# Fitting a nanobody to the helices of an HxlR regulator

A surface that mixes oily and polar side chains poses an awkward chemical problem. Covering the oily parts sheds water favorably, but burying an acid or amide is costly unless something replaces its hydrogen bonds. Our target, an HxlR-family transcriptional regulator from Sediminispirochaeta, presents this mixture along its helices. All structures and binding effects described here are inferred by computation, not observed.

Target sequence: MKQIPYDVFAAGCPSRSAFLHIFSRWGVLILARLQEGPARFGTLSRSIEGISERMLSKSLKLLEEEGLIYRRELEKGPPHVEYGLTNAGTRIAEGILYVIQQLYAVMDSRGSTLSRTEKSCEEAGMN

Starting nanobody: QVQLQESGGGLVQAGDSLRLSCAASGRTSIIFTIGWFRQAPGKEREFVAGILWGVDYPHYADFVKGRFTISRDNVKNTVYLQMNSLKPEDTAVYYCAATRSVRRRLTAENVAYWGQGTQVTVSS

Predicted starting complex, target first:
């Protein structure tokens, strides 16, 4: 059985498009946030500082088209929409968590020599 | 989806050492940070120590002051709290705790999974 020759360095390969949607400016942050659990559009917009509603909507649509997130509408009562990770999205998000863990360790080894950065980020991460 | 099981608690005397273990099972790949809280009688649960799940990067509450060390065994999916120079004020139920949140600090607000707790009693 031959393997599919996906190549993220090939501009026309579908894996390149999927890779770029995942690691886009907003895609990676959306996937990381949804690892905490499903969320409505407004919650995502507030959680991801600096994203416009237009960009959030566009990014969610692209991630849904890649099969990484689901969009669920409730049929009864006032309509609302919930977004969450599919099984495939969860597998991708686990990789993103590992990258963030490595990033924090790298940043802290620099910051443990100079503690100012750690305090700033902790205040921003608190409610 | 994640279960945490503590062990290693007990009765010791001041100045002794004790090592707590927390075995994680289930979908452990979704854990971002894992660590320990403690709760003395009549007090609120307080953070003790935490470690990033995928990398050896620990952090500690200020009161630890180098007496406790957190570590992880990647093969066993187990986290350890080595507690040295124990004092009577360290007497508490110690809880293993884990979060899915991509926050550097483990806080009571972001904990998704708690263990059942293990009693540590330090007599003078």
């Amino acid at each position: 059985m031959k393997q599919i020759p996906y190549d993220v360095f090939a501009a026309g390969c579908p894996s390149r498009s999927a890779f770029l949607h995942i690691f886009s400016r907003w895609g990676v942050l959306i996937l990381a946030r949804l690892q905490e659990g499903p969320a409505r559009f407004g919650t995502l917009s507030r959680s991801i500082e600096g994203i416009s509603e237009r960009m959030l909507s566009k990014s969610l649509k692209l991630l849904e088209e890649e099969g990484l997130i689901y969009r669920r509408e409730l049929e009864k009562g006032p309509p609302h929409v919930e977004y969450g990770l599919t099984n495939a999205g969860t597998r991708i998000a686990e990789g993103i968590l590992y990258v963030i863990q490595q990033l924090y360790a790298v940043m802290d080894s620099r910051g443990s020599t100079l503690s100012r950065t750690e305090k700033s980020c902790e205040e921003a991460g608190m409610n | 989806q994640v279960q945490l099981q503590e062990s290693g608690g007990g009765l010791v005397q001041a100045g002794d050492s004790l090592r707590l273990s927390c075995a994680a099972s289930g979908r452990t790949s979704i854990i971002f940070t894992i660590g320990w809280f403690r709760q003395a009688p009549g007090k609120e649960r307080e953070f003790v120590a935490g470690i990033l799940w995928g990398v050896d990067y620990p952090h500690y509450a200020d009161f630890v002051k180098g007496r406790f060390t957190i570590s992880r065994d990647n093969v066993k999916n187990t986290v350890y709290l080595q507690m040295n120079s124990l004092k009577p004020e360290d007497t508490a139920v110690y809880y293993c705790a884990a979060t899915r949140s991509v926050r550097r600090r483990l806080t009571a607000e972001n904990v998704a999974y708690w263990g059942q707790g293990t009693q540590v009693t330090v007599s003078s």

Numbering runs sequentially along each chain, without an antibody numbering scheme. Each mutant is built on and compared with the reference, the best design up to that point. Substitutions always refer to the nanobody, whose binding loops are CDR1, CDR2 and CDR3.

## CDR1 and the middle of the site

What does F32Q + R103K do to the starting design?

Result: The mutant is a far poorer predicted binder and cannot be placed reliably on the target. Phe32, in CDR1, lies against the target's Leu97, Ile100, Gln101 and Tyr104, while Arg103, in CDR3, only grazes target Glu36. Trading a well-surrounded ring for a polar amide is the likelier problem, though the substitutions are not separated.

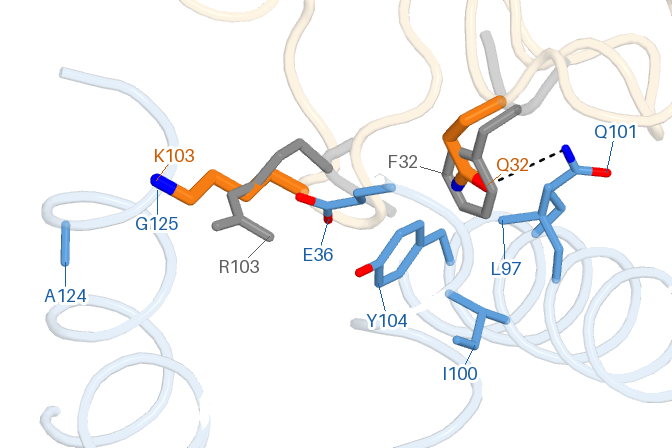
F32Q + R103K near target Leu97, Ile100, Tyr104 and Glu36, with old side chains gray, new ones orange and target residues blue. In every panel, a dashed line is a polar contact in that particular model; the description keeps to bonds found in a majority of the models.

How does F32V + Y57F fare?

Result: This too is a far poorer predicted binder, with no dependable placement. Valine keeps position 32 hydrophobic but probably cannot span the same patch. In CDR2, Tyr57 touches target Ala105 and hydrogen-bonds to Asp108, and phenylalanine lacks its hydroxyl. Either change could contribute.

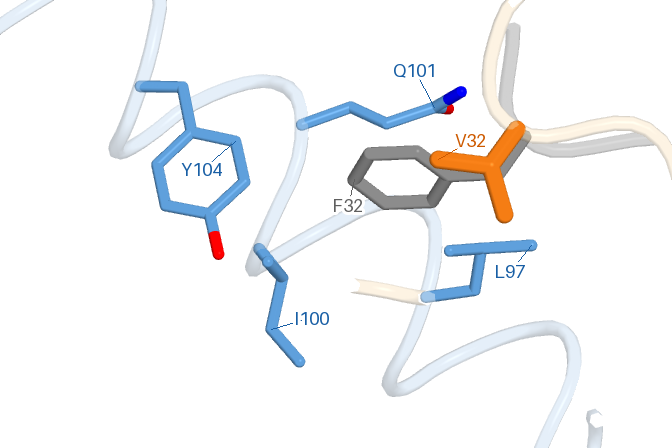
F32V beside target Leu97, Ile100, Gln101 and Tyr104.

## CDR2 along the helix

What happens with L52Y alone?

Result: It gives a better predicted binder, which becomes the reference. Leu52, in CDR2, touches only Gln101 of the target. Tyrosine keeps that contact, reaches target Tyr104 and Ala105, and hydrogen-bonds to Asp108, while the nanobody's Tyr57 picks up target Ser109. A broad ring with a polar tip seems well suited to this mixed surface.

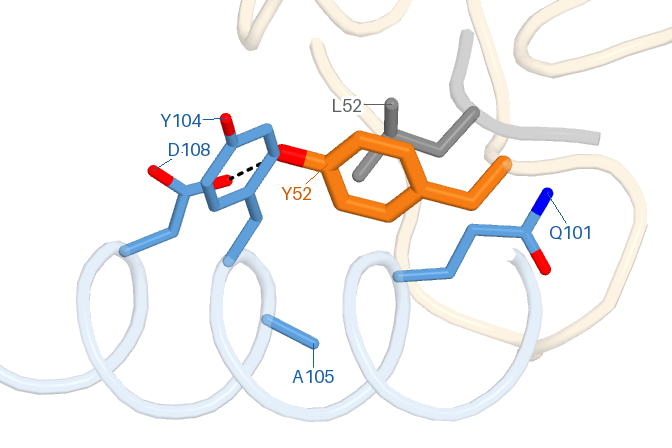
L52Y with target Gln101, Tyr104, Ala105 and Asp108.

Where does F32E + R104Y leave the design?

Result: We get a far poorer predicted binder whose position is uncertain. Glutamate brings a charge to the greasy patch that Phe32 covers. In CDR3, Arg104 rests on target Tyr104 and forms salt bridges with Asp108 and Glu118, which a neutral tyrosine cannot do. Both changes are plausibly costly.

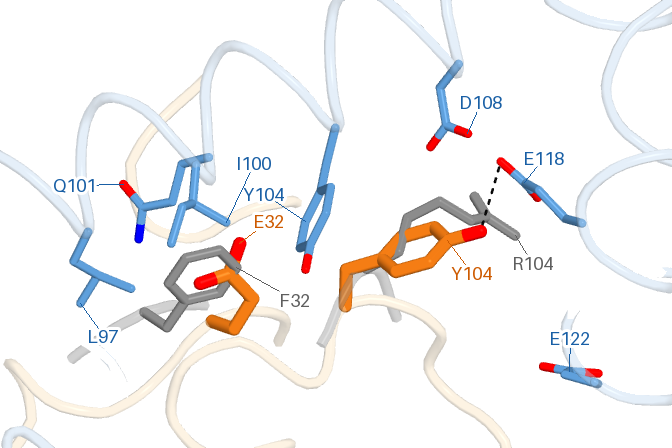
F32E + R104Y with target Leu97, Ile100, Tyr104, Asp108 and Glu118.

What is the effect of Y52D + R103V?

Result: The pair makes a poorer predicted binder. Neither new residue stays in touch with the target, and the nanobody's Tyr57 loses target Ser109. Arg103 only brushes target Tyr104 in the reference, so suspicion falls on position 52, where a short acid replaces the ring and may be repelled by target Asp108.

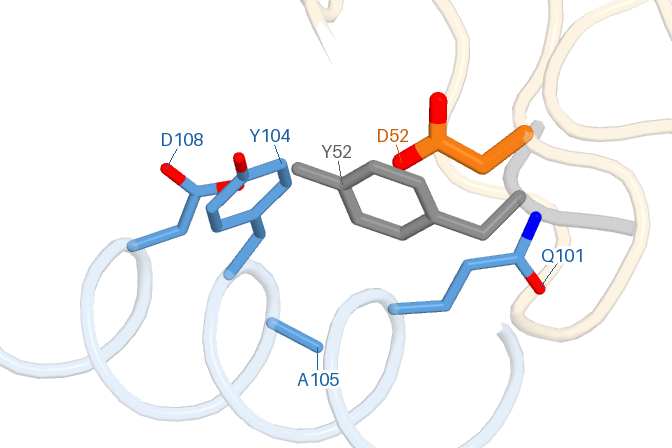
Y52D near target Gln101, Tyr104, Ala105 and Asp108.

What about G54R + Y57N, both in CDR2?

Result: The mutant is neither a better nor a poorer predicted binder, and the reference stays. Arg54 keeps glycine's backbone hydrogen bond to target Gln101 and adds contact with Tyr98. Asn57 still reaches target Ala105 and Asp108 but not Ser109, and the nanobody's Tyr52 loses its bond to Asp108. Gains and losses may simply cancel.

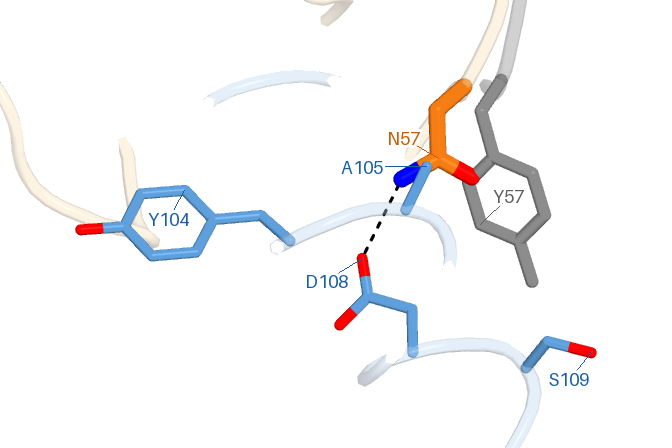
Y57N with target Tyr104, Ala105, Asp108 and Ser109.

## The hydrophobic patch and its borders

How does the design respond to F32L + R105D?

Result: It becomes a far poorer predicted binder. Leu32 still meets target Leu97, Gln101 and Tyr104, but loses Ile100 and the backbone hydrogen bond to Gln101. In CDR3, Arg105 forms a salt bridge with target Glu122, whereas aspartate finds no lasting partner. A looser fit and a charge reversal may share the blame.

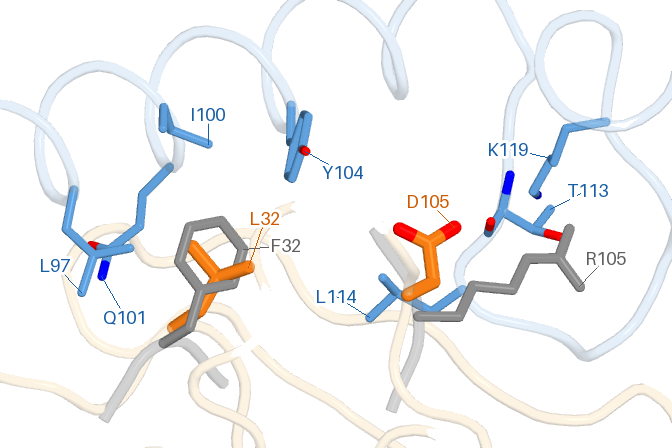
F32L + R105D with target residues including Leu97, Ile100, Gln101 and Tyr104.

What comes of the aromatic swaps F32Y + Y52H?

Result: A far poorer predicted binder emerges, without a trustworthy binding position. Tyr32 may force a hydroxyl into the snug space by target Leu97 and Ile100. His52 is shorter and more polar than the tyrosine that stretches from target Gln101 to Asp108. Keeping both positions aromatic is apparently not enough.

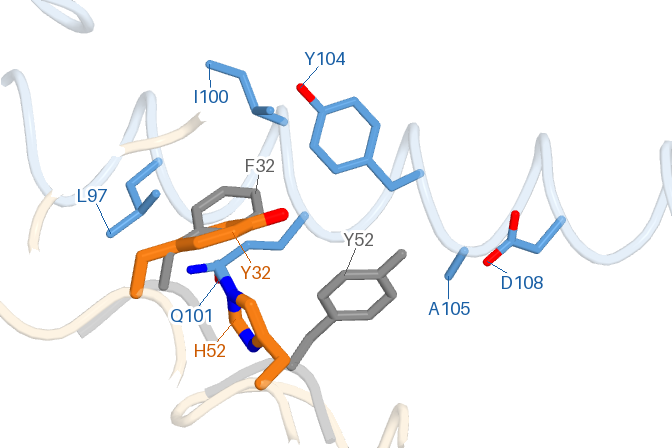
F32Y + Y52H with target Leu97, Ile100, Gln101, Tyr104, Ala105 and Asp108.

How does V55Y + R100K compare?

Result: This mutant is a poorer predicted binder. In CDR2, Tyr55 keeps valine's contacts with target Gln102 and Ala105 but gives up Gln101. In CDR3, Lys100 touches target Glu36 as arginine does and adds a hydrogen bond to its backbone. The nanobody's Tyr52 and Tyr57 both lose hydrogen bonds, so the extra bulk at 55 may unsettle its neighbors.

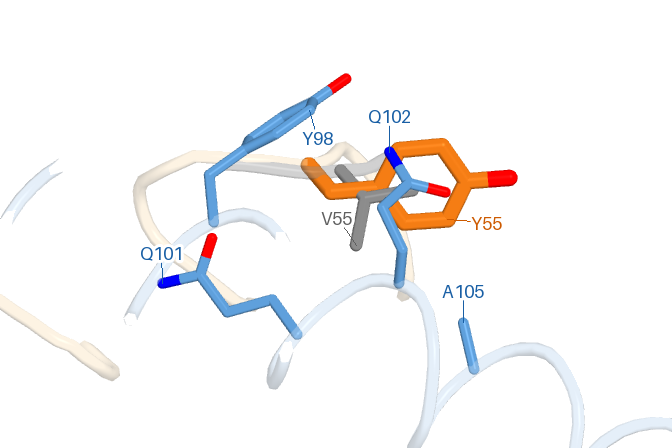
V55Y beside target Tyr98, Gln101, Gln102 and Ala105.

What follows from F32D + W53Y?

Result: The outcome is a far poorer predicted binder with no well-defined complex. Trp53, in CDR2, only skims target Gln101, although it could support the loop. The more obvious liability is a small, charged aspartate where Phe32 covers the target's hydrophobic side chains.

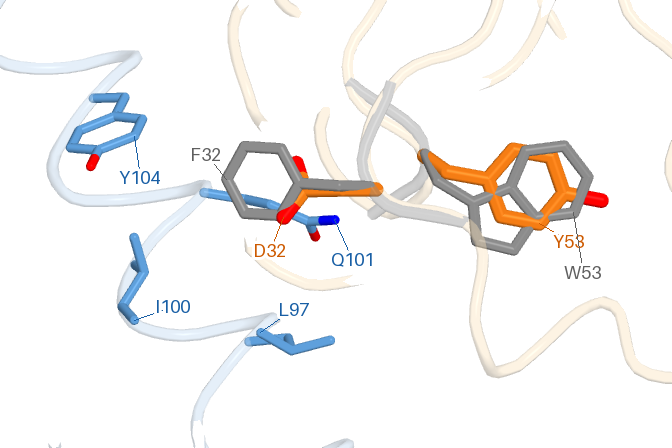
F32D + W53Y laid onto the reference pose, with target Leu97, Ile100, Gln101 and Tyr104.

And Y52S + V102L?

Result: Again the mutant is a far poorer predicted binder that cannot be positioned with confidence. Serine is too short to cover the surface under Tyr52. Val102, in CDR3, touches target Leu97 and hydrogen-bonds through its backbone to Glu36. Leucine adds bulk there, but this pair cannot tell us whether that matters.

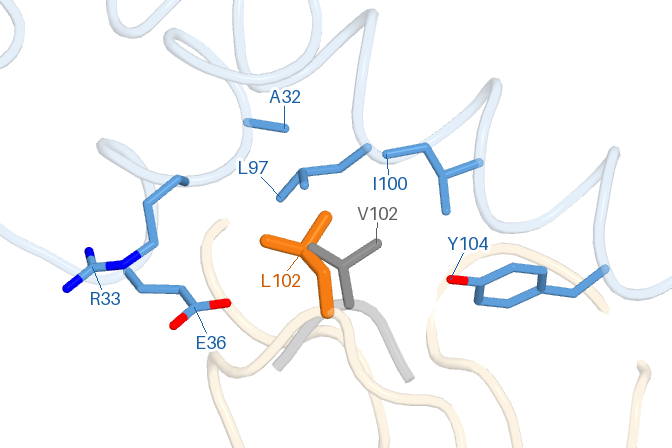
V102L among target Ala32, Arg33, Glu36, Leu97, Ile100 and Tyr104.

## The acidic edges

What does S29P + Y57D change?

Result: It yields a poorer predicted binder. Ser29, in CDR1, hydrogen-bonds to target Glu94, which proline can only brush. Asp57 loses tyrosine's hold on target Ala105, Asp108 and Ser109, perhaps through charge repulsion. The whole nanobody shifts: its Ile30 moves onto target Glu94 and Leu97, while its Tyr52 leaves Gln101 and Tyr104.

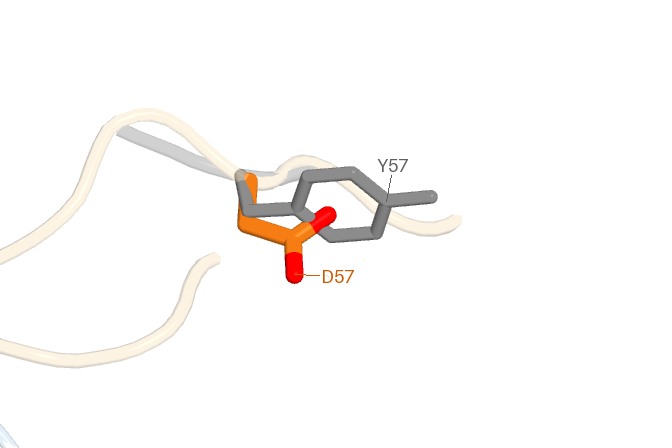
Y57D with the reference binder laid onto the new pose, where no target residue is close enough to be drawn.

Where does S29I + G54A land?

Result: This combination is a far poorer predicted binder. Ile29 has no hydroxyl to offer target Glu94 and loses touch with it. Ala54 keeps the backbone bond to target Gln101 and reaches Tyr98, while the nanobody's Tyr57 loses Ser109. Since position 54 can hold arginine, Ile29 is the stronger suspect, but the contacts hardly explain so large a drop.

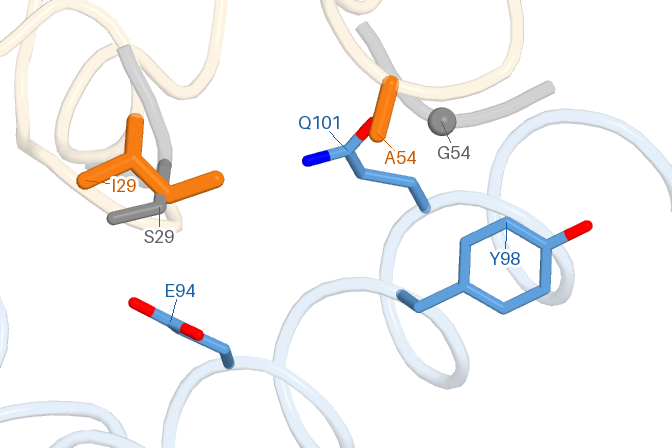
G54A + S29I with target Glu94, Tyr98 and Gln101.

What happens when Y57N + V102L are combined?

Result: The mutant is an equally good predicted binder, and the reference is retained. Asn57 touches only Ala105 on the target. Leu102 keeps valine's contacts and adds target Ala32 and Tyr104, possibly compensating. Leucine can evidently fit here, which points toward Ser52 as the trouble in Y52S + V102L.

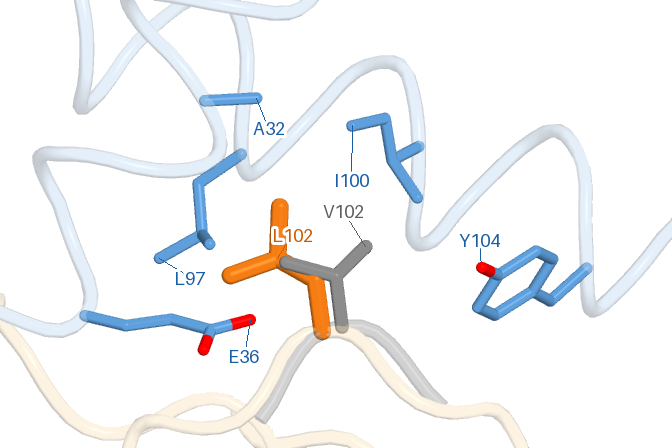
V102L with target Ala32, Glu36, Leu97, Ile100 and Tyr104.

## The loops around Leu97 and Gln101

How does I30G + G54Y perform?

Result: The pair gives a better predicted binder and becomes the reference. Position 30, in CDR1, only grazes target Gln35 before and after. Tyr54 keeps the backbone bond to target Gln101 and spreads its ring across Glu94, Leu97, Tyr98 and Gln101. The nanobody's Val55 gains target Tyr98, although its Tyr52 loses Ala105 and the bond to Asp108. The newly covered surface probably drives the gain, but Gly30 may help by freeing its loop.

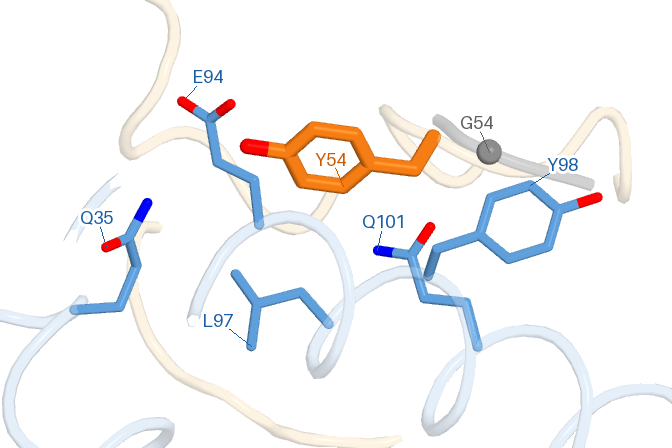
G54Y with target Gln35, Glu94, Leu97, Tyr98 and Gln101.

What do the conservative changes I31L + R103K bring?

Result: They produce a better predicted binder, and both are carried forward. In CDR1, Ile31 has no persistent partner, and leucine just reaches target Leu97. Arg103 lies against target Met126, while lysine lightly touches Tyr104, Gly125 and Met126. These faint contacts do not explain the gain. Lys103 is tolerated here, however, which further implicates Gln32 in F32Q + R103K.

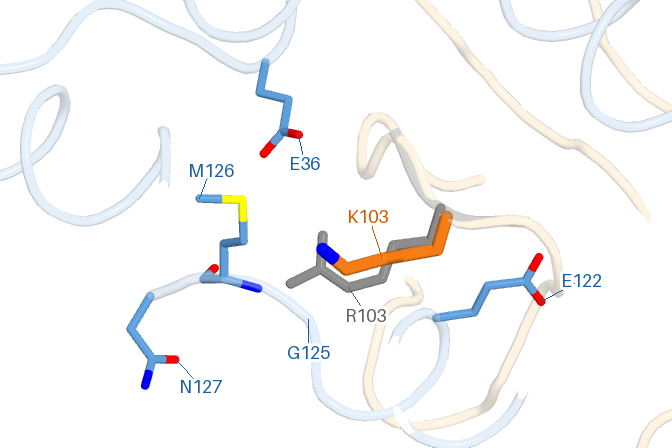
R103K near target Glu36, Glu122, Gly125, Met126 and Asn127.

What does Y52G do by itself?

Result: It leaves a poorer predicted binder, so Tyr52 stays. Glycine loses target Tyr104 and scarcely reaches Gln101. Despite some new contacts elsewhere, the nanobody's Tyr54 slips off target Glu94 and Gln101, and its Val102 off Ile100. Tyr52 already lacks its bond to Asp108 in this reference, so the ring itself seems valuable, both covering the target and supporting its neighbors.

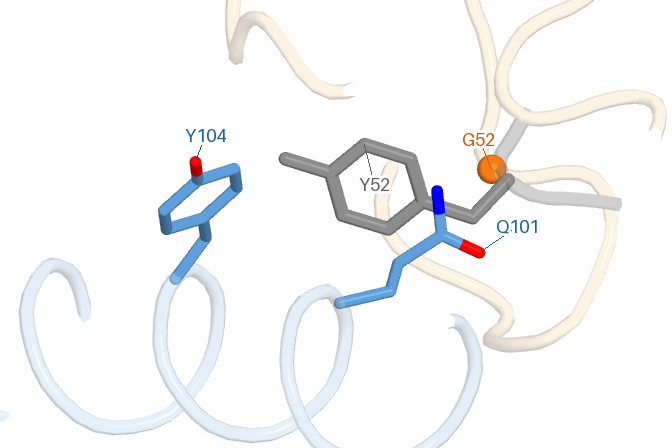
Y52G beside target Gln101 and Tyr104.

## What this target wants

The best design carries I30G + I31L + L52Y + G54Y + R103K. It is a far better predicted binder than the start, with a confidently modelled interface.

Final nanobody: QVQLQESGGGLVQAGDSLRLSCAASGRTSGLFTIGWFRQAPGKEREFVAGIYWYVDYPHYADFVKGRFTISRDNVKNTVYLQMNSLKPEDTAVYYCAATRSVKRRLTAENVAYWGQGTQVTVSS

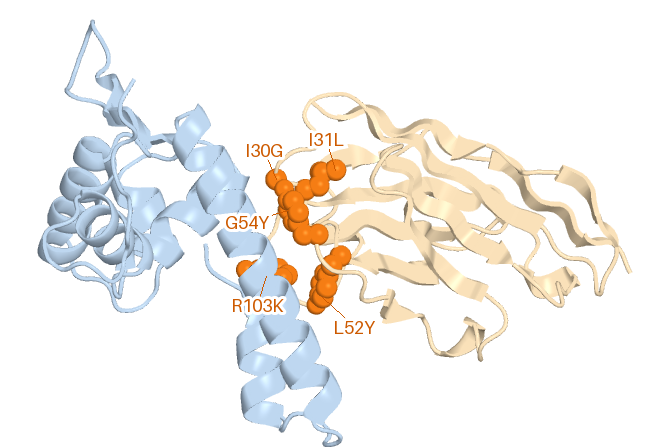
The final complex, with the target pale blue, the nanobody pale orange and side chains that differ from the start as orange spheres.

The predictions favor broad rings along the target helix from Glu94 to Asp108. The nanobody's Phe32 covers target Leu97, Ile100, Gln101 and Tyr104. Every mutant replacing it is a far poorer predicted binder, although each has a second substitution. Tyrosine is favored at 52, where single substitutions support it, and at 54, where the evidence comes from a pair. Target Gln101 takes hydrogen bonds from the backbones of nanobody residues 32, 54 and 55.

Around this center, the predictions favor polar or positive partners for the target's acids: Ser29 for Glu94, Arg100 for Glu36 and Arg104 for Asp108. Valine suits position 55, while 57 accepts tyrosine or asparagine and 102 valine or leucine, at least in the combinations tried. They argue against shrinking residue 52, losing the hydroxyl at 29, or introducing acids at 32, 52, 57 or 105, where the target offers either hydrophobic surface or negative charges of its own.